Designing a minibinder against a DUF4411 family protein

The target is a DUF4411 family protein from Negativicutes.

Target sequence: MHYLLDSNTFINPKNEYYAFDIAPGFWSQLEEKMIAGHCKLIDAIEEEITKGNDDLKDWVKNIEKRTPQDFIFRAKEDAKVVEYYRQIAELVYRDTQFKPENKETFLSGADPWIIAAAKAWGDTVVTFEKMPPSNTMKVKIPDICKRMGVSYINLFEMMRKTGMVLKN

Starting binder: SKKEKIKIALDLAEIKAIRKLLRAFRAAEKGGGKDPKKSEEFFEFLLELISLLKDVLNNPTKEKIKKLFKAFKEFVDKYAKQ

The two are predicted to dock like this:
């Protein structure tokens, strides 16, 4: 019963829903779940969310500094994860409906890593993305999850399942 | 293990080859790139070589090794000239 967080499950709350100054309880509870390993932060996602030189980067780096155990899961060093990443890359490459630029955009980011890790570890992907229409030319997480037999939920569903209740 | 590290490296090489090909297609669509079909042929051949290497790595047999050597020779014959 473990959850892998995509980049937007950090970025959207920070920018829109649960700004650090408005909802610090969300971030402290998420930190607890991440350190405990229930809500996993993988290396590819940590790399993406720390590019921005903002309070999200500061938050992640502060946890890393304060936490003696390595709580970041090293997806890129796991042979099973890398094998599933290769399978996703080939599946996406050979699909004639996706535009090549959308294939490259997808493969350049952390999304294939999170799906591959979820497959290898039996985890659930957490994403705000929705299942696209069948004629889409864009590569979306829910579509690739379905093709790989990987479960996905949104952040609010994860919060309910893990007991992340935001108090006054 | 050494075998596991080699497998990781081969898988990553395949992913890198796919991404390079996709970038070539994107450049061609913008009108600034070289013909991606020649790049595609080269990378598809390279992907086949990687697949054959992984087959030998998993379970080496005389037949698999002969197949790898034949494919490697064809690759060298086709692409190694200057």
């Amino acid at each position: 019963m473990h959850y892998l967080l995509d980049s937007n499950t950090f970025i959207n709350p920070k920018n829109e829903y649960y700004a650090f100054d408005i909802a610090p309880g969300f971030w402290s509870q998420l930190e607890e779940k991440m350190i405990a390993g229930h809500c996993k932060l993988i290396d590819a996602i940590e790399e993406e969310i720390t590019k921005g030189n903002d309070d999200l980067k500061d938050w992640v780096k502060n946890i890393e500094k304060r936490t003696p155990q390595d709580f970041i899961f090293r997806a890129k060093e796991d042979a099973k994860v890398v094998e599933y990443y290769r399978q996703i890359a080939e599946l996406v490459y050979r699909d004639t409906q996706f535009k090549p630029e959308n294939k490259e955009t997808f493969l350049s980011g952390a999304d294939p890593w999170i799906i591959a890790a979820a497959k290898a570890w039996g985890d659930t992907v957490v994403t705000f993305e929705k299942m696209p229409p069948s004629n889409t030319m864009k590569v979306k997480i829910p579509d690739i999850c379905k093709r790989m037999g990987v479960s996905y939920i949104n952040l609010f569903e994860m919060m309910r399942k893990t007991g992340m209740v935001l108090k006054n | 293990s050494k075998k596991e590290k080699i497998k990781i490296a081969l898988d990553l090489a395949e992913i890198k080859a796919i991404r390079k090909l996709l970038r070539a297609f994107r450049a061609a669509e913008k009108g600034g790139g070289k013909d991606p079909k020649k790049s595609e042929e080269f990378f598809e051949f390279l992907l086949e070589l990687i697949s054959l290497l992984k087959d030998v790595l998993n379970n080496p047999t005389k037949e698999k090794i002969k197949k790898l050597f034949k494919a490697f020779k064809e690759f060298v014959d086709k692409y190694a000239k200057q």

All structures and outcomes here are computed predictions, not measurements.

Leu12, in the binder's first helix, rests against target Val82. True or false: L12F weakens predicted binding.

Result: True, predicted binding becomes far weaker, and the mutant has no reliably modelled pose. A rigid aromatic ring may be too bulky for the space leucine fills. The starting design remains the incumbent, the best so far.

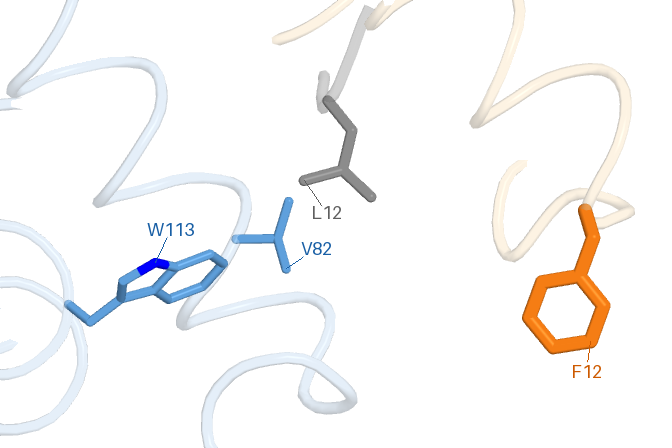
L12F overlaid on the incumbent's pose near target Val82 and Trp113, with the old side chain gray, the new one orange and target residues blue. Here and below, any dashes link polar atoms that lie close in one sampled model; the description keeps to bonds found in a majority of the models.

Glu44, in the binder's second helix, hydrogen-bonds to target Tyr93 and forms a salt bridge with Arg94. Evaluate the effect of E44D on predicted affinity.

Result: Predicted affinity decreases, and the pose becomes uncertain. Aspartate keeps the charge but is one carbon shorter, so it probably struggles to reach both partners. Glu44 stays.

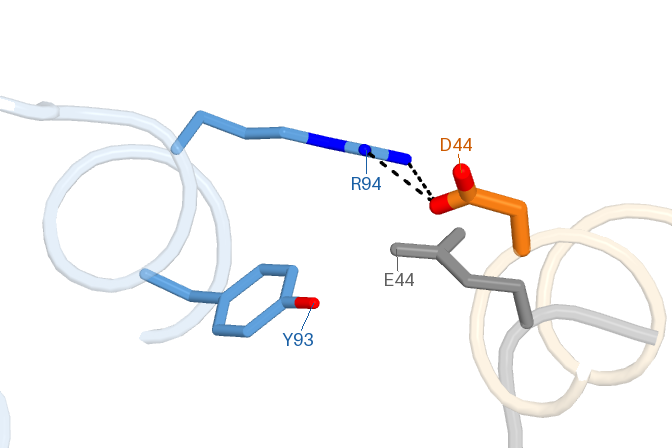
E44D with target Tyr93 and Arg94.

Binder Lys7, in the first helix, makes a salt bridge with target Glu83. Would the K7M mutant be predicted to bind less well than the incumbent?

Result: Yes, much weaker binding is predicted, with no dependable pose. Methionine is similarly long but uncharged, which suggests that the charge pairing is what matters. The swap is dropped.

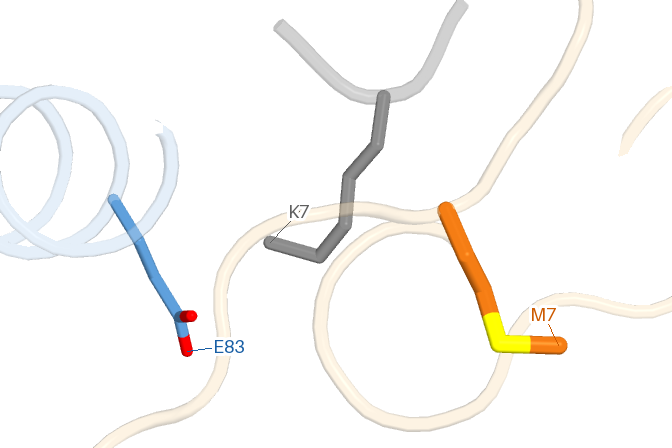
K7M overlaid on the incumbent's pose beside target Glu83.

Binder Lys54, in the second helix, lies near target Arg86, another positive residue. True or false: K54R lowers predicted affinity.

Result: False, it is predicted to bind more strongly. Arg54 packs against Arg86 despite their like charges, while binder Glu14 loses its salt bridge to that residue. The flat guanidinium groups of arginines can stack, which may explain the gain. This mutant becomes the incumbent.

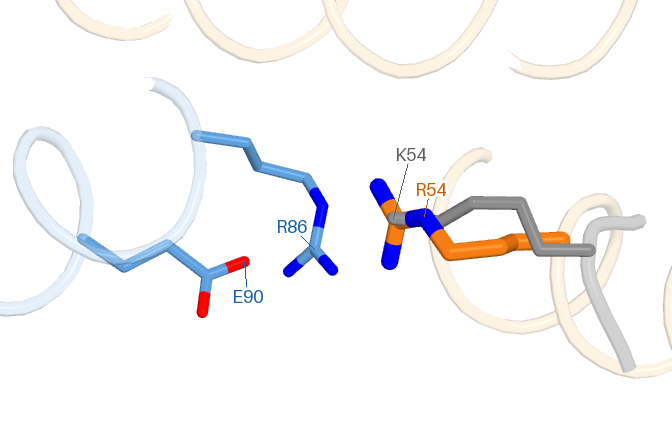
K54R with target Arg86 and Glu90.

Binder Glu29, in the first helix, sits close to the likewise negative target Glu101. Evaluate the effect of E29Y on predicted affinity.

Result: Predicted affinity falls sharply, and no trustworthy pose emerges. Removing a repulsion would ordinarily help, so the contacts do not explain this loss. Glu29 is kept.

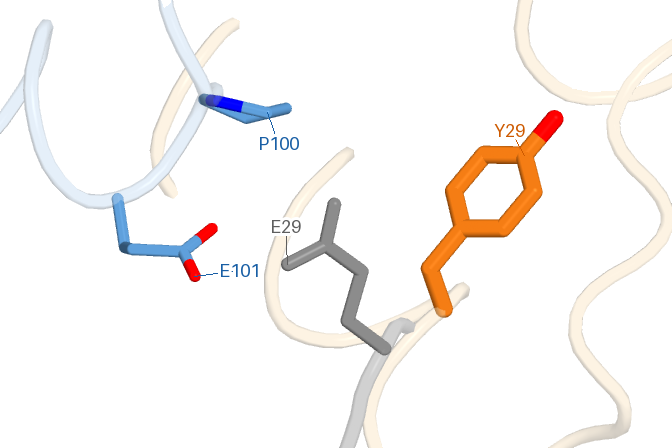
E29Y with target Pro100 and Glu101.

Binder Arg54 now leans on target Arg86. Would one anticipate a prediction of lower affinity for the R54Q mutant?

Result: Yes, far weaker binding is predicted, and the model cannot place the binder with confidence. Neutral glutamine fails where lysine serves and arginine does better, so a long, basic side chain seems to matter more than relief from repulsion. Arg54 remains.

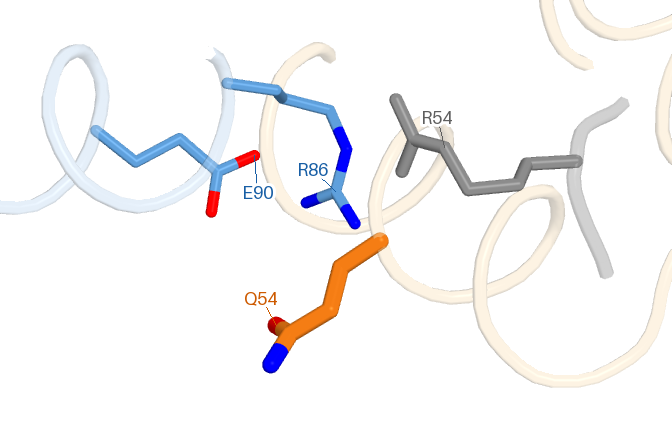
R54Q overlaid on the incumbent's pose near target Arg86 and Glu90.

Binder Leu22, in the first helix, nestles among target Pro100, Lys103 and Glu104. True or false: L22F weakens modelled binding.

Result: True, and by a wide margin, with the pose left in doubt. As at position 12, the space probably fits leucine too closely to admit a ring. The incumbent stands.

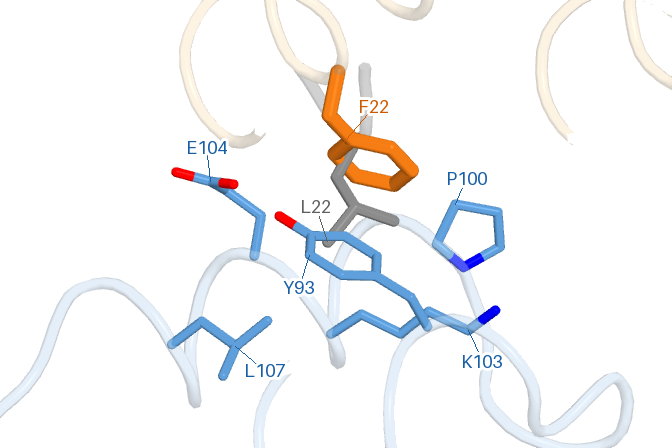
L22F with target Tyr93, Pro100, Lys103, Glu104 and Leu107.

Binder Ile15, midway along the first helix, contacts target Tyr85 and Arg86 in the incumbent. Evaluate the effect of I15V on predicted affinity.

Result: Predicted affinity increases. Val15 keeps both contacts and adds target Ala89. Binder Leu12 now reaches Tyr85 and Trp113, and binder Arg19 packs against Glu104. Shedding a methyl group apparently lets the helix settle more snugly. The new incumbent carries K54R and I15V.

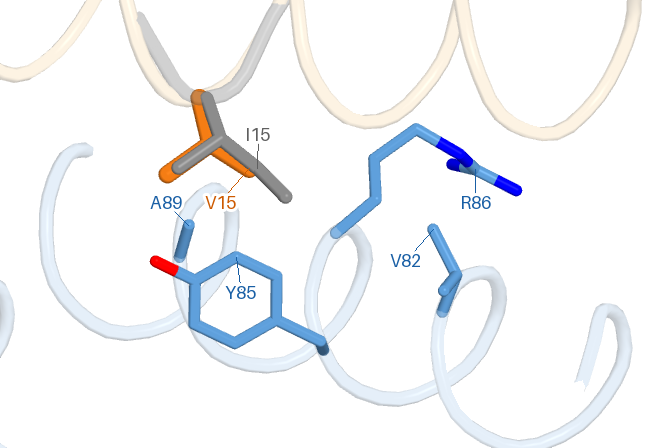
I15V with target Val82, Tyr85, Arg86 and Ala89.

Binder Phe25, in the first helix, lies against target Pro100. Would the F25A mutant be predicted to bind less well than the incumbent?

Result: No, comparable binding is predicted. Ala25 makes no consistent contact, and binder Glu44 loses its hydrogen bond to target Tyr93, so neither interaction appears essential alone. With nothing gained, Phe25 stays.

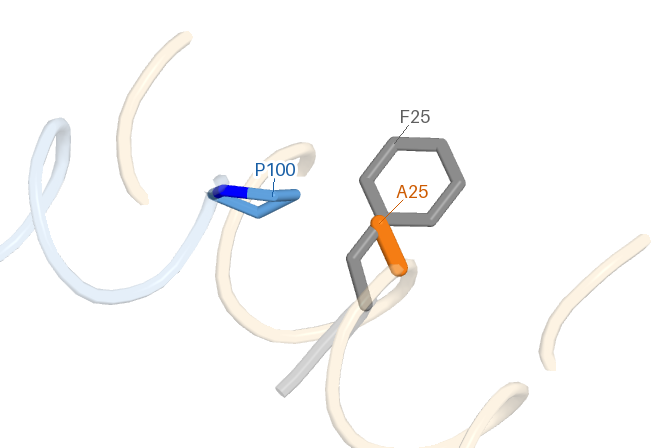
F25A beside target Pro100.

Binder Arg23, in the first helix, packs against target Glu104 and forms a salt bridge with it. True or false: R23A reduces predicted affinity.

Result: False; predicted binding barely shifts. Ala23 only grazes Glu104, and binder Arg19 stops packing against it. Arg19 keeps its own salt bridge to that glutamate, however, which may make a second one redundant. The swap is not adopted.

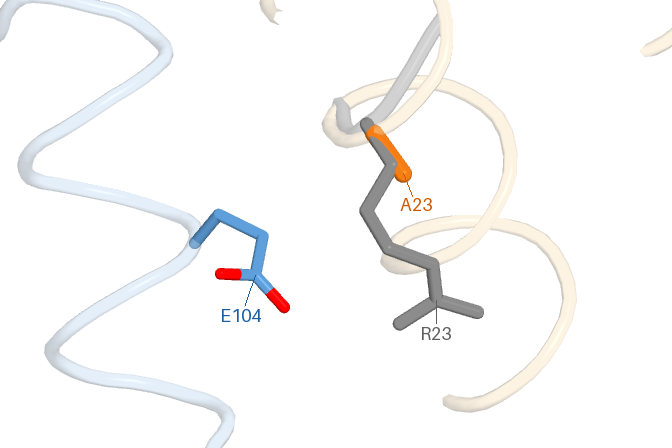
R23A beside target Glu104.

Binder Leu47, in the second helix, just brushes target Tyr93 and Arg94. Evaluate the effect of L47R on predicted affinity.

Result: There is no discernible effect in the prediction. Arg47 pairs with target Glu90 and packs against Tyr93, but brings positive charge near Arg94. Binder Glu44 loses its bridge to Arg94, and binder Glu14 and Ile18 no longer pack against Glu90. Gains and losses seem to cancel, and Leu47 stays.

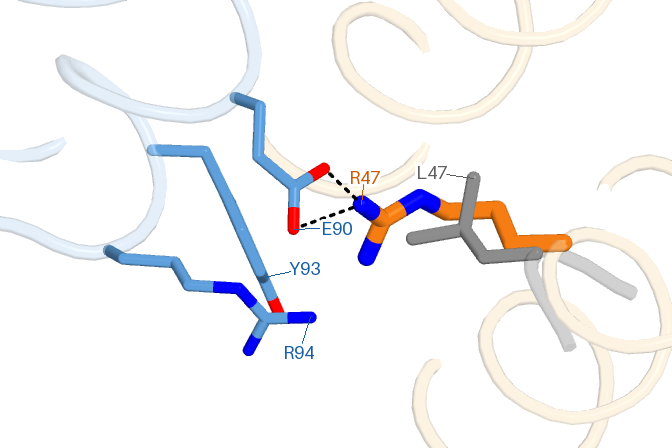
L47R with target Glu90, Tyr93 and Arg94.

Binder Arg19, in the first helix, lies along target Glu104, Leu107 and Ser108, making a salt bridge with the glutamate. Would one anticipate lower predicted affinity from the R19K mutant?

Result: No, similar binding is expected. Lys19 still touches Leu107 and hydrogen-bonds to its backbone and to target Tyr85, while binder Arg26 takes over the bridge to Glu104. This rearrangement plausibly makes up for the lost contacts. The incumbent keeps Arg19.

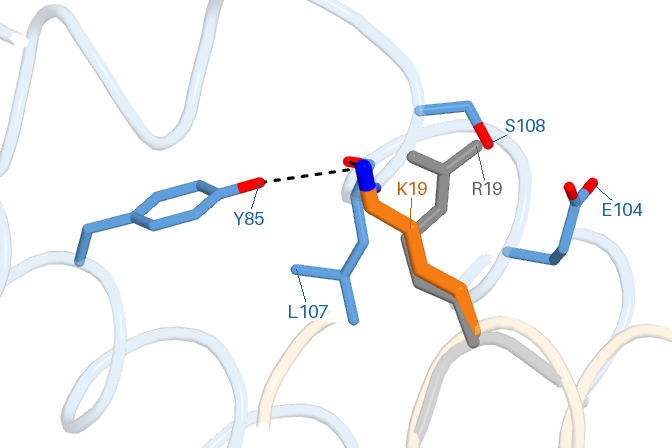
R19K with target Tyr85, Glu104, Leu107 and Ser108.

In the binder, first-helix Leu21 touches target Tyr93, while second-helix Phe43 has no regular target contact. True or false: L21Y and F43L together weaken predicted binding.

Result: False, the mutant is predicted to bind far more strongly. Tyr21 and Leu43 both pack against Tyr93, although binder Arg19 gives up its packing on Glu104. Enclosing the tyrosine from both helices probably buries more of its ring, but neither swap can be credited alone. Both join K54R and I15V in the incumbent.

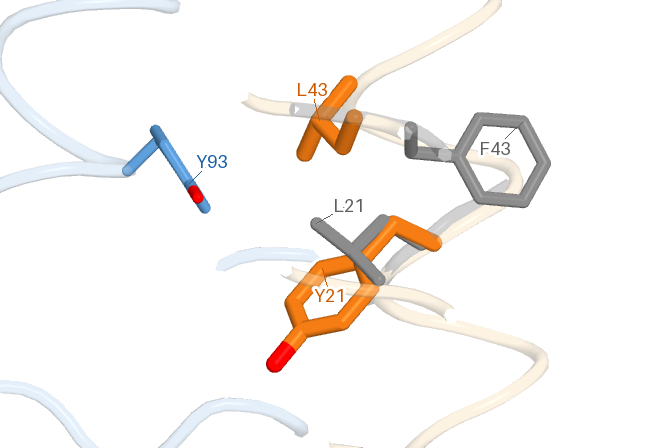
L21Y and F43L with target Tyr93.

Binder Arg19 still bridges to target Glu104 and contacts Leu107 and Ser108. Evaluate the effect of R19I on predicted affinity.

Result: Predicted affinity drops steeply, and no convincing pose is found. Since lysine was tolerated, the position seems to need a long, positive side chain that can donate hydrogen bonds, which branched, nonpolar isoleucine is not. Arg19 is retained.

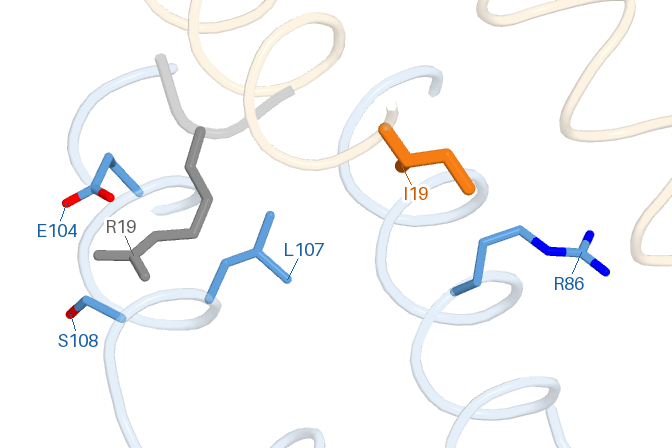
R19I overlaid on the incumbent's pose near target Arg86, Glu104, Leu107 and Ser108.

In the binder's first helix, Arg23 packs and pairs with target Glu104, and Arg26 has no lasting target contact. Would a mutant with R23K and R26A be predicted to bind less well than the incumbent?

Result: No, about the same binding is predicted. Lys23 touches Glu104 without a salt bridge, Ala26 meets target Glu101, and binder Lys30 gains a bridge to Glu101. Together with R23A, this suggests that the ion pairs in this region are flexible. Neither swap is carried forward.

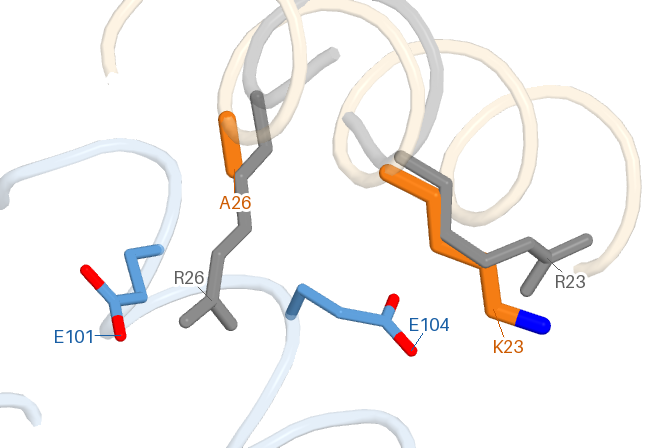
R23K and R26A with target Glu101 and Glu104.

In the binder's first helix, Glu14 contacts target Arg86 and the like-charged Glu90, while Ile18 covers Ala89, Glu90 and Tyr93. True or false: E14K and I18R together lower predicted affinity.

Result: True, predicted binding is far weaker. Arg18 bridges to Glu90 and both packs against and hydrogen-bonds to Tyr93, which binder Leu22 now touches too. However, Arg18 sits near target Arg94, and Lys14 presses on Arg86. The binder also loses the Lys7 bridge to Glu83, the Asp11 contact with Val82 and the Leu43 contact with Tyr93. Repulsion and disturbed packing likely outweigh the new bonds, though the blame cannot be divided between the swaps. Both are discarded.

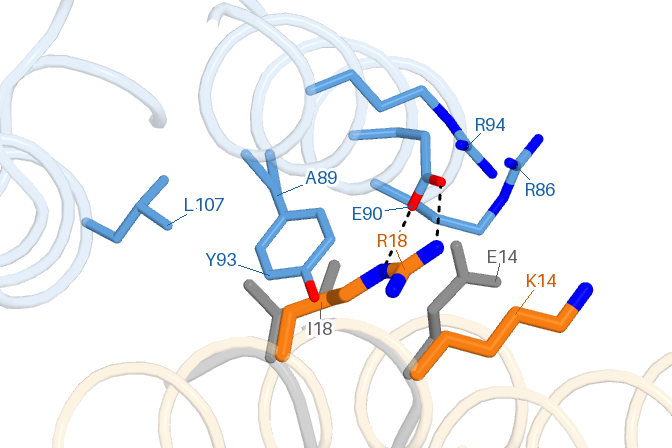
E14K and I18R with target Arg86, Ala89, Glu90, Tyr93, Arg94 and Leu107.

The best design overall carries I15V, L21Y, F43L and K54R. It has a confidently modelled interface and is predicted to bind far better than the starting design.

Final binder: SKKEKIKIALDLAEVKAIRKYLRAFRAAEKGGGKDPKKSEEFLEFLLELISLLRDVLNNPTKEKIKKLFKAFKEFVDKYAKQ

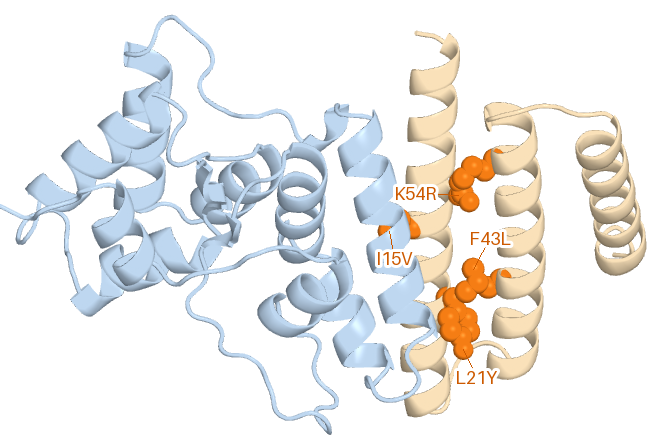
The final complex, with the target pale blue, the binder pale orange and side chains that differ from the start shown as orange spheres.

Against this target, the predictions favor closely fitted aliphatic side chains along the binder's first helix: leucine at 12 against target Val82, Tyr85 and Trp113, valine at 15 against Tyr85, Arg86 and Ala89, and leucine at 22 beside Pro100. They also favor surrounding target Tyr93 with binder Ile18 and the Tyr21 and Leu43 pair.

Around this core, the predictions favor charged binder residues with enough reach: lysine at 7 for target Glu83, glutamate at 44 for Arg94, arginine or lysine at 19 near Glu104 and Leu107, and arginine at 54 against Arg86. Binder positions 23, 25, 26 and 47 appear more forgiving.

The predictions argue against phenylalanine at binder positions 12 or 22, tyrosine at 29, a shorter acid at 44, uncharged replacements at 7, 19 or 54, and positive charges at 14 and 18 together. A new salt bridge is not expected to help if it displaces contacts that already fit.